# Fitting a nanobody to a RelB/DinJ antitoxin

The surface this nanobody covers is part helix and part loop. The helices mix acidic side chains with tyrosines and smaller nonpolar residues, while a neighboring loop is rich in aromatic rings. It belongs to a RelB/DinJ family antitoxin from a type II toxin-antitoxin system of Enterobacteriaceae.

Target sequence: MMATINVRIDDEIKMTADEVLKNLDVSQTQAITAFYQYIAENKKLPFTALMSFKTQDDLLKTFNDILSEALAIALNLQVWINKSDIIDGKIIQKYYRRLDSYYSSAKEQLNFLESRTKAAQVLNALNKILTVIVDFSNFGYGYEQVKISHPEKKEFESSLFDFENRLKDSL

Starting nanobody: QLQLVESGGGLVQAGGSMRLSCAASRNLRDYRAGWHRQAPGKQRELVAKISTAGIYYADSVKGRFTISRDNTKNTVYLQMNSLKVEDTAVYYCAANEGKKLPLYWGQGTQVTVSS

Predicted starting complex, target first:
């Protein structure tokens, strides 16, 4: 049993898409069928198509939610740093990996924001925190006790304060 | 790939001085750099580094060792003064760019301080 799909598409978008499909030697039916097969097999929309269904406000909220989680993680690291001048390098490395993962996710979301200047500044502030953390980890050698100097603690506190303030201003 | 080559090690009498050099295969302007050492039977330890917060020295070498960098020569130096037998170790140069965790390491240079 065969089903049909009937949609209205903006004339300019349809004309542009039809031209691309013609150049690829792909029919409209083939393209639409492949798109539905992707959805059925993967249980999701392609990433780019998913983003087209979200408003700029929704995309910014997702970006800020990612960075709010990163802020919470960075604040927890500050607690460890403030407990002692000596900290287990494995703890530092664990927090670095978590923060870097959030950085990468936010950087991906940035590509879909139309107004990017403030968002890029917040992301750059997080990148600064990551570079400071690498200093603490003895350049990634995470199995040693790590002594964190007073200037290094101050640099982390300053970078964290800057990140927090920029995130608040972006919200 | 960044490559690092240490030189300047050797035998020196206690109380003496020695300068280690770390030649890099490219400009170190945007790199953090440091020196580590490993004595026989011991774990590798940080000796000195140039970080975003400035220069750090391990307590055991503070006041005796000086780290510096010459970006025009792609070289990091460790000036070691008032050397002690306890400073005997293989000395390794390390560097990394930005937030990247995998370090670039040199092959190491032996420093032996005799009494």
């Amino acid at each position: 049993m065969m089903a049909t799909i009937n949609v209205r598409i903006d004339d300019e978008i349809k004309m542009t898409a039809d031209e691309v499909l013609k150049n690829l030697d792909v029919s409209q039916t083939q393209a639409i069928t492949a798109f539905y097969q992707y959805i059925a097999e993967n249980k999701k929309l392609p990433f780019t198509a998913l983003m087209s269904f979200k408003t700029q406000d929704d995309l910014l909220k997702t970006f800020n939610d990612i960075l709010s989680e990163a802020l919470a993680i960075a604040l927890n690291l500050q607690v460890w740093i403030n407990k002692s001048d000596i900290i287990d390098g494995k703890i530092i490395q664990k927090y670095y990996r978590r923060l870097d993962s959030y950085y990468s996710s936010a950087k991906e979301q940035l590509n879909f924001l139309e107004s990017r200047t403030k968002a890029a500044q917040v992301l750059n502030a997080l990148n600064k925190i990551l570079t400071v953390i690498v200093d603490f980890s003895n350049f990634g050698y995470g199995y040693e006790q790590v002594k964190i100097s007073h200037p290094e603690k101050k640099e982390f506190e300053s970078s964290l304060f800057d990140f927090e303030n920029r995130l608040k201003d972006s919200l | 790939q960044l490559q690092l080559v240490e030189s300047g090690g050797g035998l020196v009498q206690a109380g003496g001085s020695m300068r280690l050099s770390c030649a890099a295969s490219r400009n170190l302007r945007d790199y953090r750099a440091g020196w580590h050492r490993q004595a026989p039977g011991k774990q590798r330890e940080l000796v000195a580094k140039i970080s975003t917060a400035g220069i750090y020295y391990a307590d055991s070498v503070k006041g005796r060792f000086t780290i510096s960098r010459d970006n025009t020569k792609n070289t990091v130096y460790l000036q070691m003064n008032s050397l002690k037998v306890e400073d005997t170790a293989v000395y390794y140069c390390a560097a990394n760019e930005g937030k990247k965790l995998p370090l670039y390491w040199g092959q190491g240079t032996q420093v032996t301080v005799s009494s």

Residues are numbered sequentially along each chain, not by an antibody scheme. Each design makes one substitution in the baseline, the best nanobody so far, and is compared with it. The structures, and whether binding goes up or down, come from computation and have not been checked by experiment.

## T52S

Replacing T52 in the binder's CDR2 with serine is predicted to impair binding. The threonine hydrogen-bonds to target D135 through both backbone and side chain, whereas the serine design has no reliably modelled position on the target. Serine keeps the hydroxyl, so threonine's methyl group may help shape the loop.

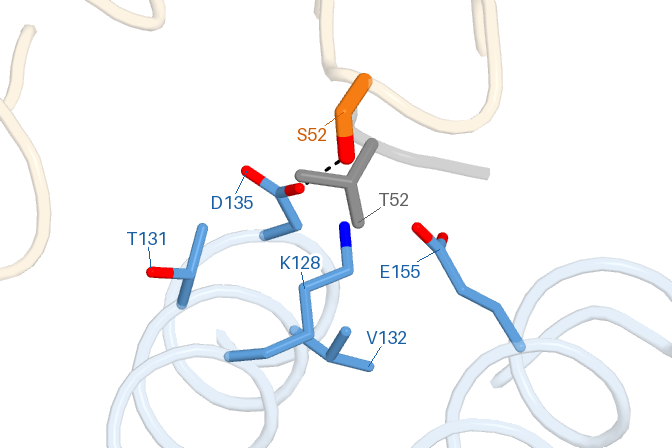
T52S near target T131, D135 and E155, with the old side chain in gray, the new one in orange and target residues in blue. These views use one predicted model apiece and draw its polar contacts as dashes; the text goes by what most predictions agree on, which may be fewer bonds.

## R32H

In CDR1, R32H is expected to reduce affinity. Arginine forms a salt bridge with target D135, hydrogen-bonds to the backbone of T131 and lies against V134 and F139. With histidine the modelled complex becomes uncertain, plausibly because a shorter, mostly neutral side chain supplies neither the reach nor the charge.

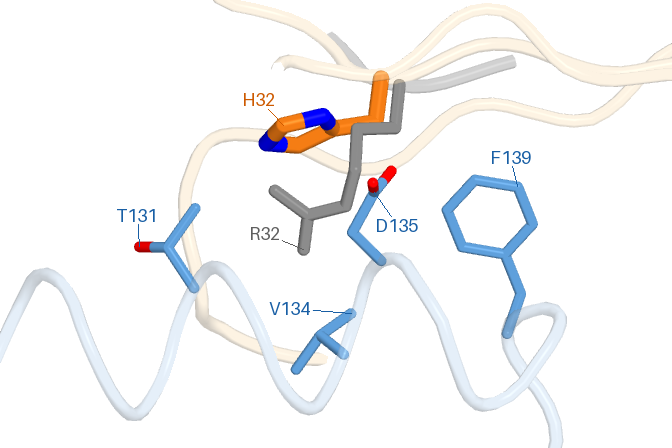
R32H beside target T131, V134, D135 and F139.

## K99R

The CDR3 substitution K99R is computed to be roughly neutral, so lysine stays. Both side chains form a salt bridge with target D100. Arginine adds hydrogen bonds to target Y96 and N127 and touches T131 and V134, but leaves Y103. In the framework, binder R44 gains target Y143 while binder L46 loses target N138. The gains and losses appear to cancel.

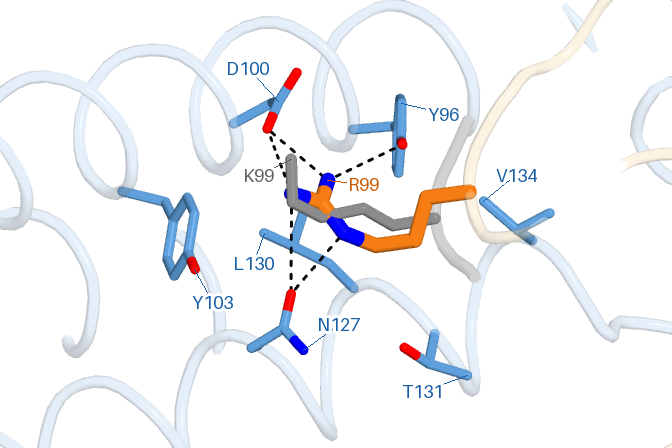
K99R among target Y96, D100, Y103, N127 and L130.

## L101T

Threonine in place of binder L101 is computed to be unfavorable. This CDR3 leucine rests against the ring of target Y96, and the variant cannot be placed with confidence. A shorter, more polar side chain may cover that aromatic surface less well.

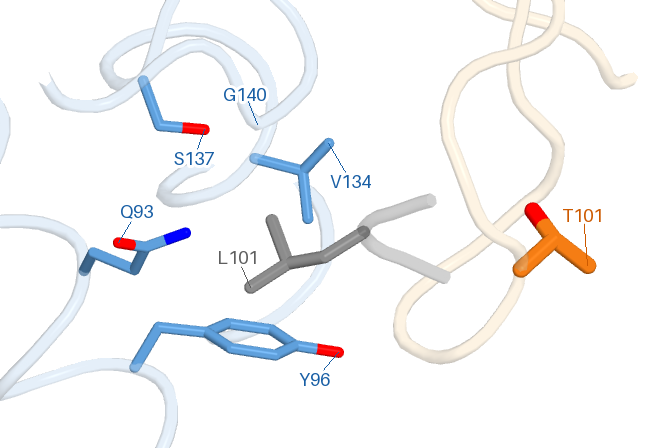
L101T laid onto the earlier design's pose, near target Y96, V134 and G140.

## T52E

T52E is predicted to impair binding. Threonine's hydrogen bonds to target D135 give way to a complex too uncertain to interpret. Glutamate would bring a negative charge toward that aspartate, so repulsion is a reasonable guess, though both replacements tried here also remove threonine's branched shape.

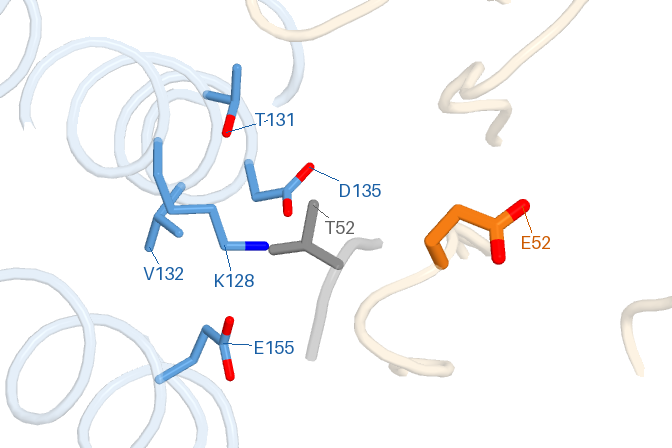
T52E overlaid on the earlier design's pose, with target K128, D135 and E155.

## K100D

Reversing a CDR3 charge with K100D is expected to enhance affinity, and this design becomes the baseline. The lysine only grazes target Y96. The new aspartate sits near the target's own D100, a pairing of like charges that does not explain the gain.

The benefit may be indirect. Binder K49 gains a hydrogen bond to target N138, and the backbone of binder K99 gains one to target T131, although binder R32 loses its bond to that threonine's backbone.

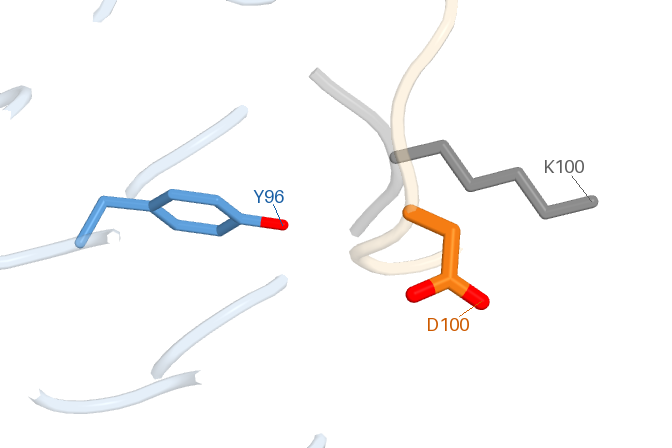
K100D shown with target Y96.

## S51F

A phenylalanine at CDR2 position 51, S51F, is computed to be strongly unfavorable. The small serine fits against target D135, while the variant yields no dependable binding geometry. There is probably too little room for a large ring beside this acidic patch.

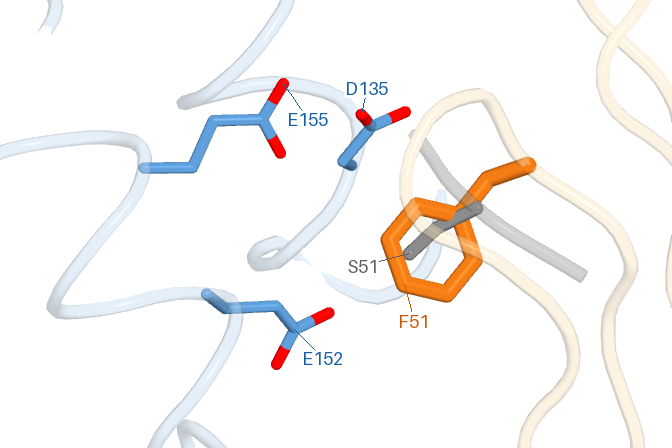
S51F alongside target D135, E152 and E155.

## K99L

K99L is predicted to impair binding severely. Lysine lies along target Y103, N127 and L130 and ends in a salt bridge with target D100. Leucine offers hydrocarbon without the length or the charge, which may be why no convincing complex emerges.

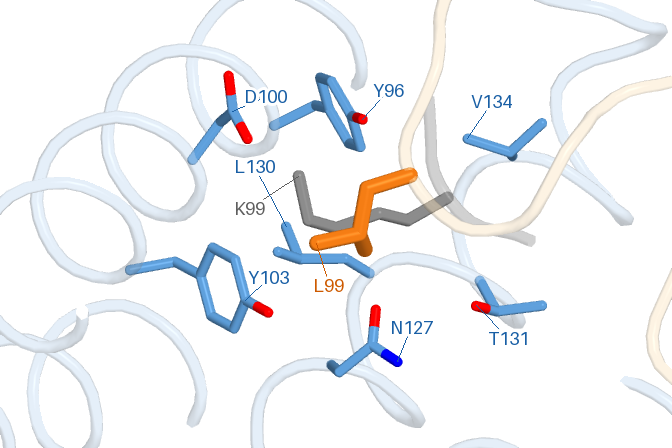
K99L surrounded by target Y96, D100, Y103, N127 and L130.

## K99S

Serine at the same position, K99S, is expected to reduce affinity. It keeps the backbone hydrogen bond to target Y96, bonds to N127 and touches L130 and T131. However, the salt bridge with target D100 and the contact with Y103 are gone, and the new hydrogen bond apparently cannot make up for them.

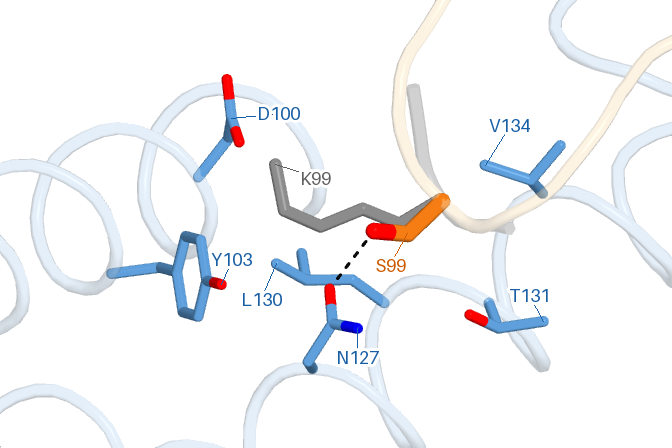
K99S with target D100, Y103, N127, L130 and T131.

## L101Y

The L101Y substitution is computed to be unfavorable. Tyrosine leaves leucine's partner, target Y96, to lie against V134, F139 and G140 and hydrogen-bond to the F139 backbone. Meanwhile, binder R32 loses target F139, and binder H36 loses its hydrogen bond and packing with target Y143. The larger ring seems to make its contacts at the expense of others.

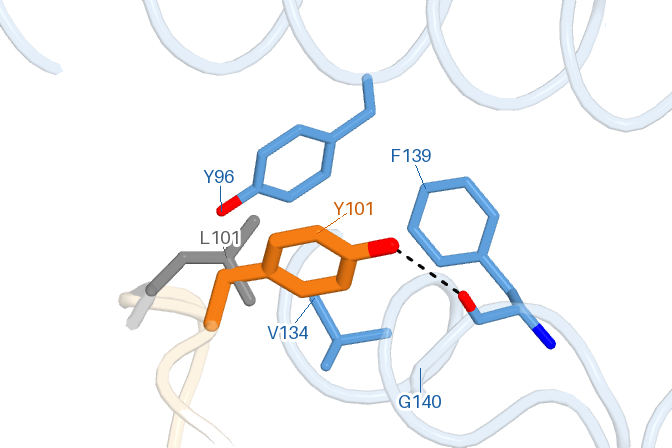
L101Y near target Y96, V134, F139 and G140.

## S51T

S51T is predicted to improve binding and joins K100D in the baseline. Threonine keeps the contact with target D135 and also reaches F139, suggesting room for a methyl group where a phenyl ring is too much.

Its neighbors shift as well. Binder Y56 now meets target E152, binder A53 leaves target P151, and binder T52 gives up its hydrogen bonds to target D135. Those particular bonds therefore look dispensable.

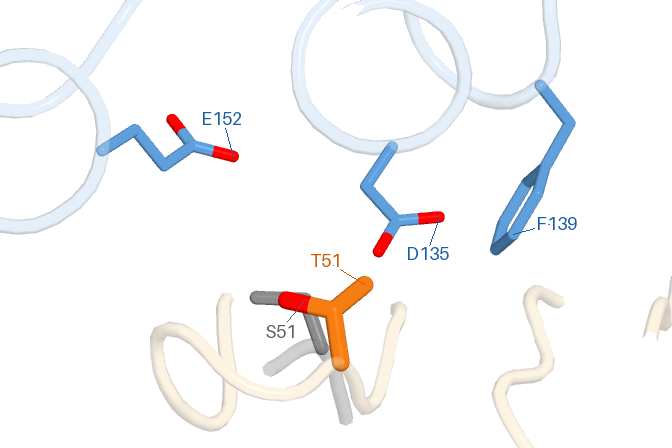
S51T beside target D135, F139 and E152.

## L103A

Trimming CDR3 with L103A is expected to enhance affinity greatly, and the alanine is carried forward. In the preceding baseline, the leucine has no consistent contact with the target, and alanine only brushes target F139. Direct contacts do not explain so large an effect. Removing bulk might let the loop settle more comfortably, even though binder D100 is again close to target D100.

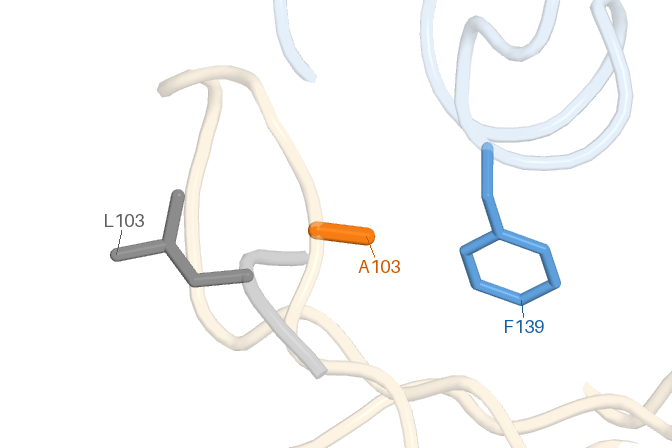
L103A near target F139, with the old binder laid onto the new pose.

## K99R with K100D, S51T and L103A

On this baseline, K99R is computed to be strongly unfavorable. Arginine retains the salt bridge with target D100, hydrogen-bonds to N127 and adds packing against Y96 and T131. Elsewhere, binder H36 loses target N138, and binder D100 moves away from target D100.

These changes offer no clear reason for the size of the drop. A substitution predicted to be neutral in one background can evidently be costly in another.

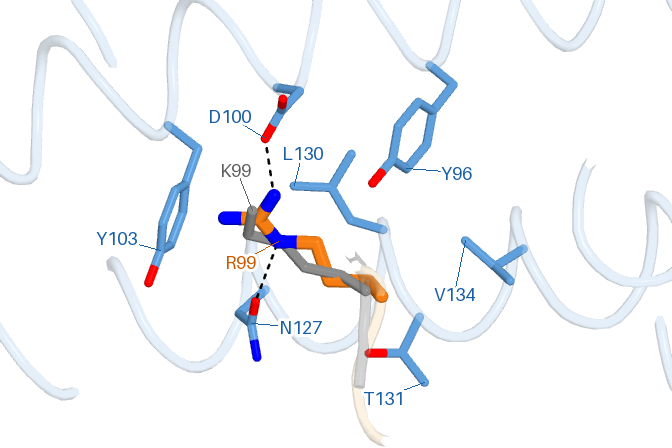
K99R amid target Y96, D100, Y103, N127 and T131.

## L101S

Shortening binder L101 to serine is predicted to impair binding. In this baseline leucine spans target Y96, V134 and G140, while serine reaches only Y96. Together with the threonine and tyrosine designs, this points to a preference for a medium-sized nonpolar side chain.

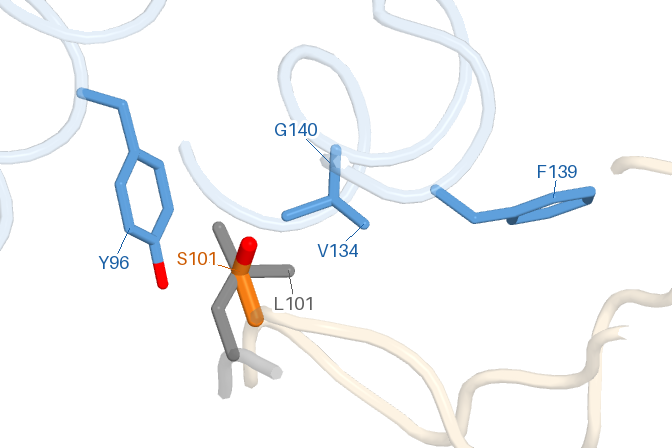
L101S with target Y96, V134, F139 and G140.

## D100Y

The binder substitution D100Y is expected to reduce affinity sharply. It removes the like-charge pairing with target D100, but the tyrosine finds no lasting partner. Binder H36 loses target N138, while the backbone of binder A53 gains a hydrogen bond to target E155. Aspartate's advantage over both lysine and tyrosine may lie in loop conformation, since its own contacts do not account for it.

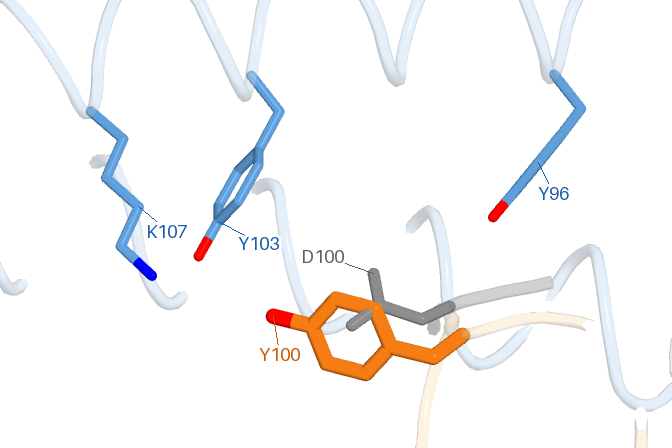
Binder D100Y shown with target Y96, Y103 and K107.

## Y56E

In CDR2, Y56E is predicted to leave binding about the same, and the baseline keeps its tyrosine. Glutamate preserves the hydrogen bond to target S149, but loses the ring's packing against S149, P151 and E152 and puts a negative charge near E152. The retained bond may be what matters most, though why the other changes cost so little is unclear.

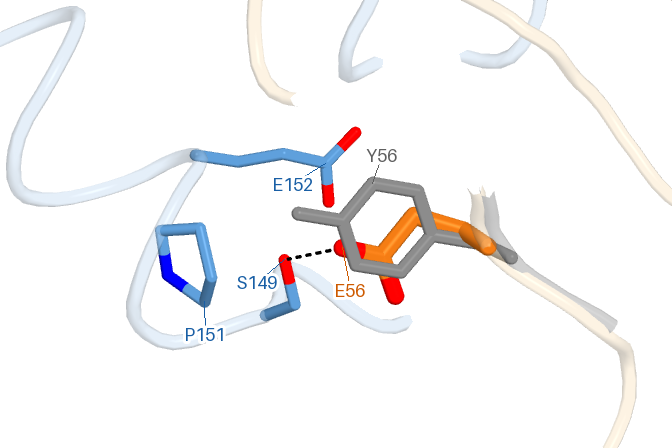
Y56E next to target S149, P151 and E152.

## S51T, K100D and L103A together

The best design in the series carries these three substitutions. It is predicted to bind far better than the starting nanobody, with a confidently modelled interface.

Final nanobody: QLQLVESGGGLVQAGGSMRLSCAASRNLRDYRAGWHRQAPGKQRELVAKITTAGIYYADSVKGRFTISRDNTKNTVYLQMNSLKVEDTAVYYCAANEGKDLPAYWGQGTQVTVSS

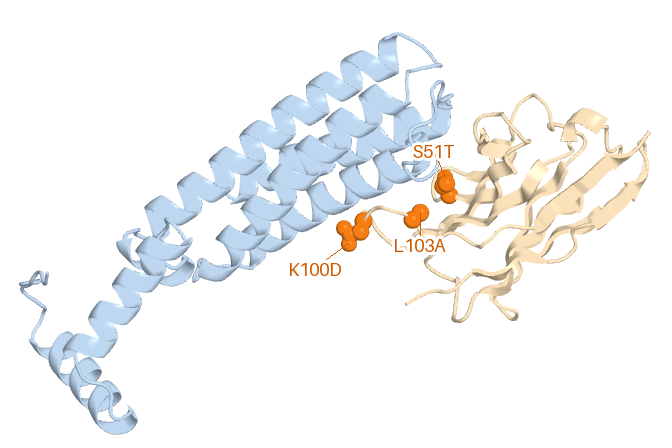
The whole final complex, with the target in pale blue, the binder in pale orange and the S51T, K100D and L103A side chains as orange spheres.

## What this target wants from a binder

The predictions favor long, positive side chains facing the target's acidic helices: binder R32 at target D135, binder K49 at target E152 and binder K99 at target D100. Binder L101 supplies nonpolar cover for target Y96, V134 and G140. Framework residues H36, R44, L46 and W105 meet the target loop from N138 to Y143, although they, like K49, are not varied here.

Around these contacts, the models prefer threonine at binder positions 51 and 52, the latter now bonded to target E155. They also prefer aspartate at 100 and a small alanine at 103, for reasons the contacts leave open. Position 56 accepts either tyrosine or glutamate.

On the binder, the predictions argue against histidine at 32, a bulky ring at 51, serine or glutamate at 52, tyrosine at 100, and small polar residues or tyrosine at 101. At 99 they favor keeping lysine, even over arginine once the three substitutions are in place.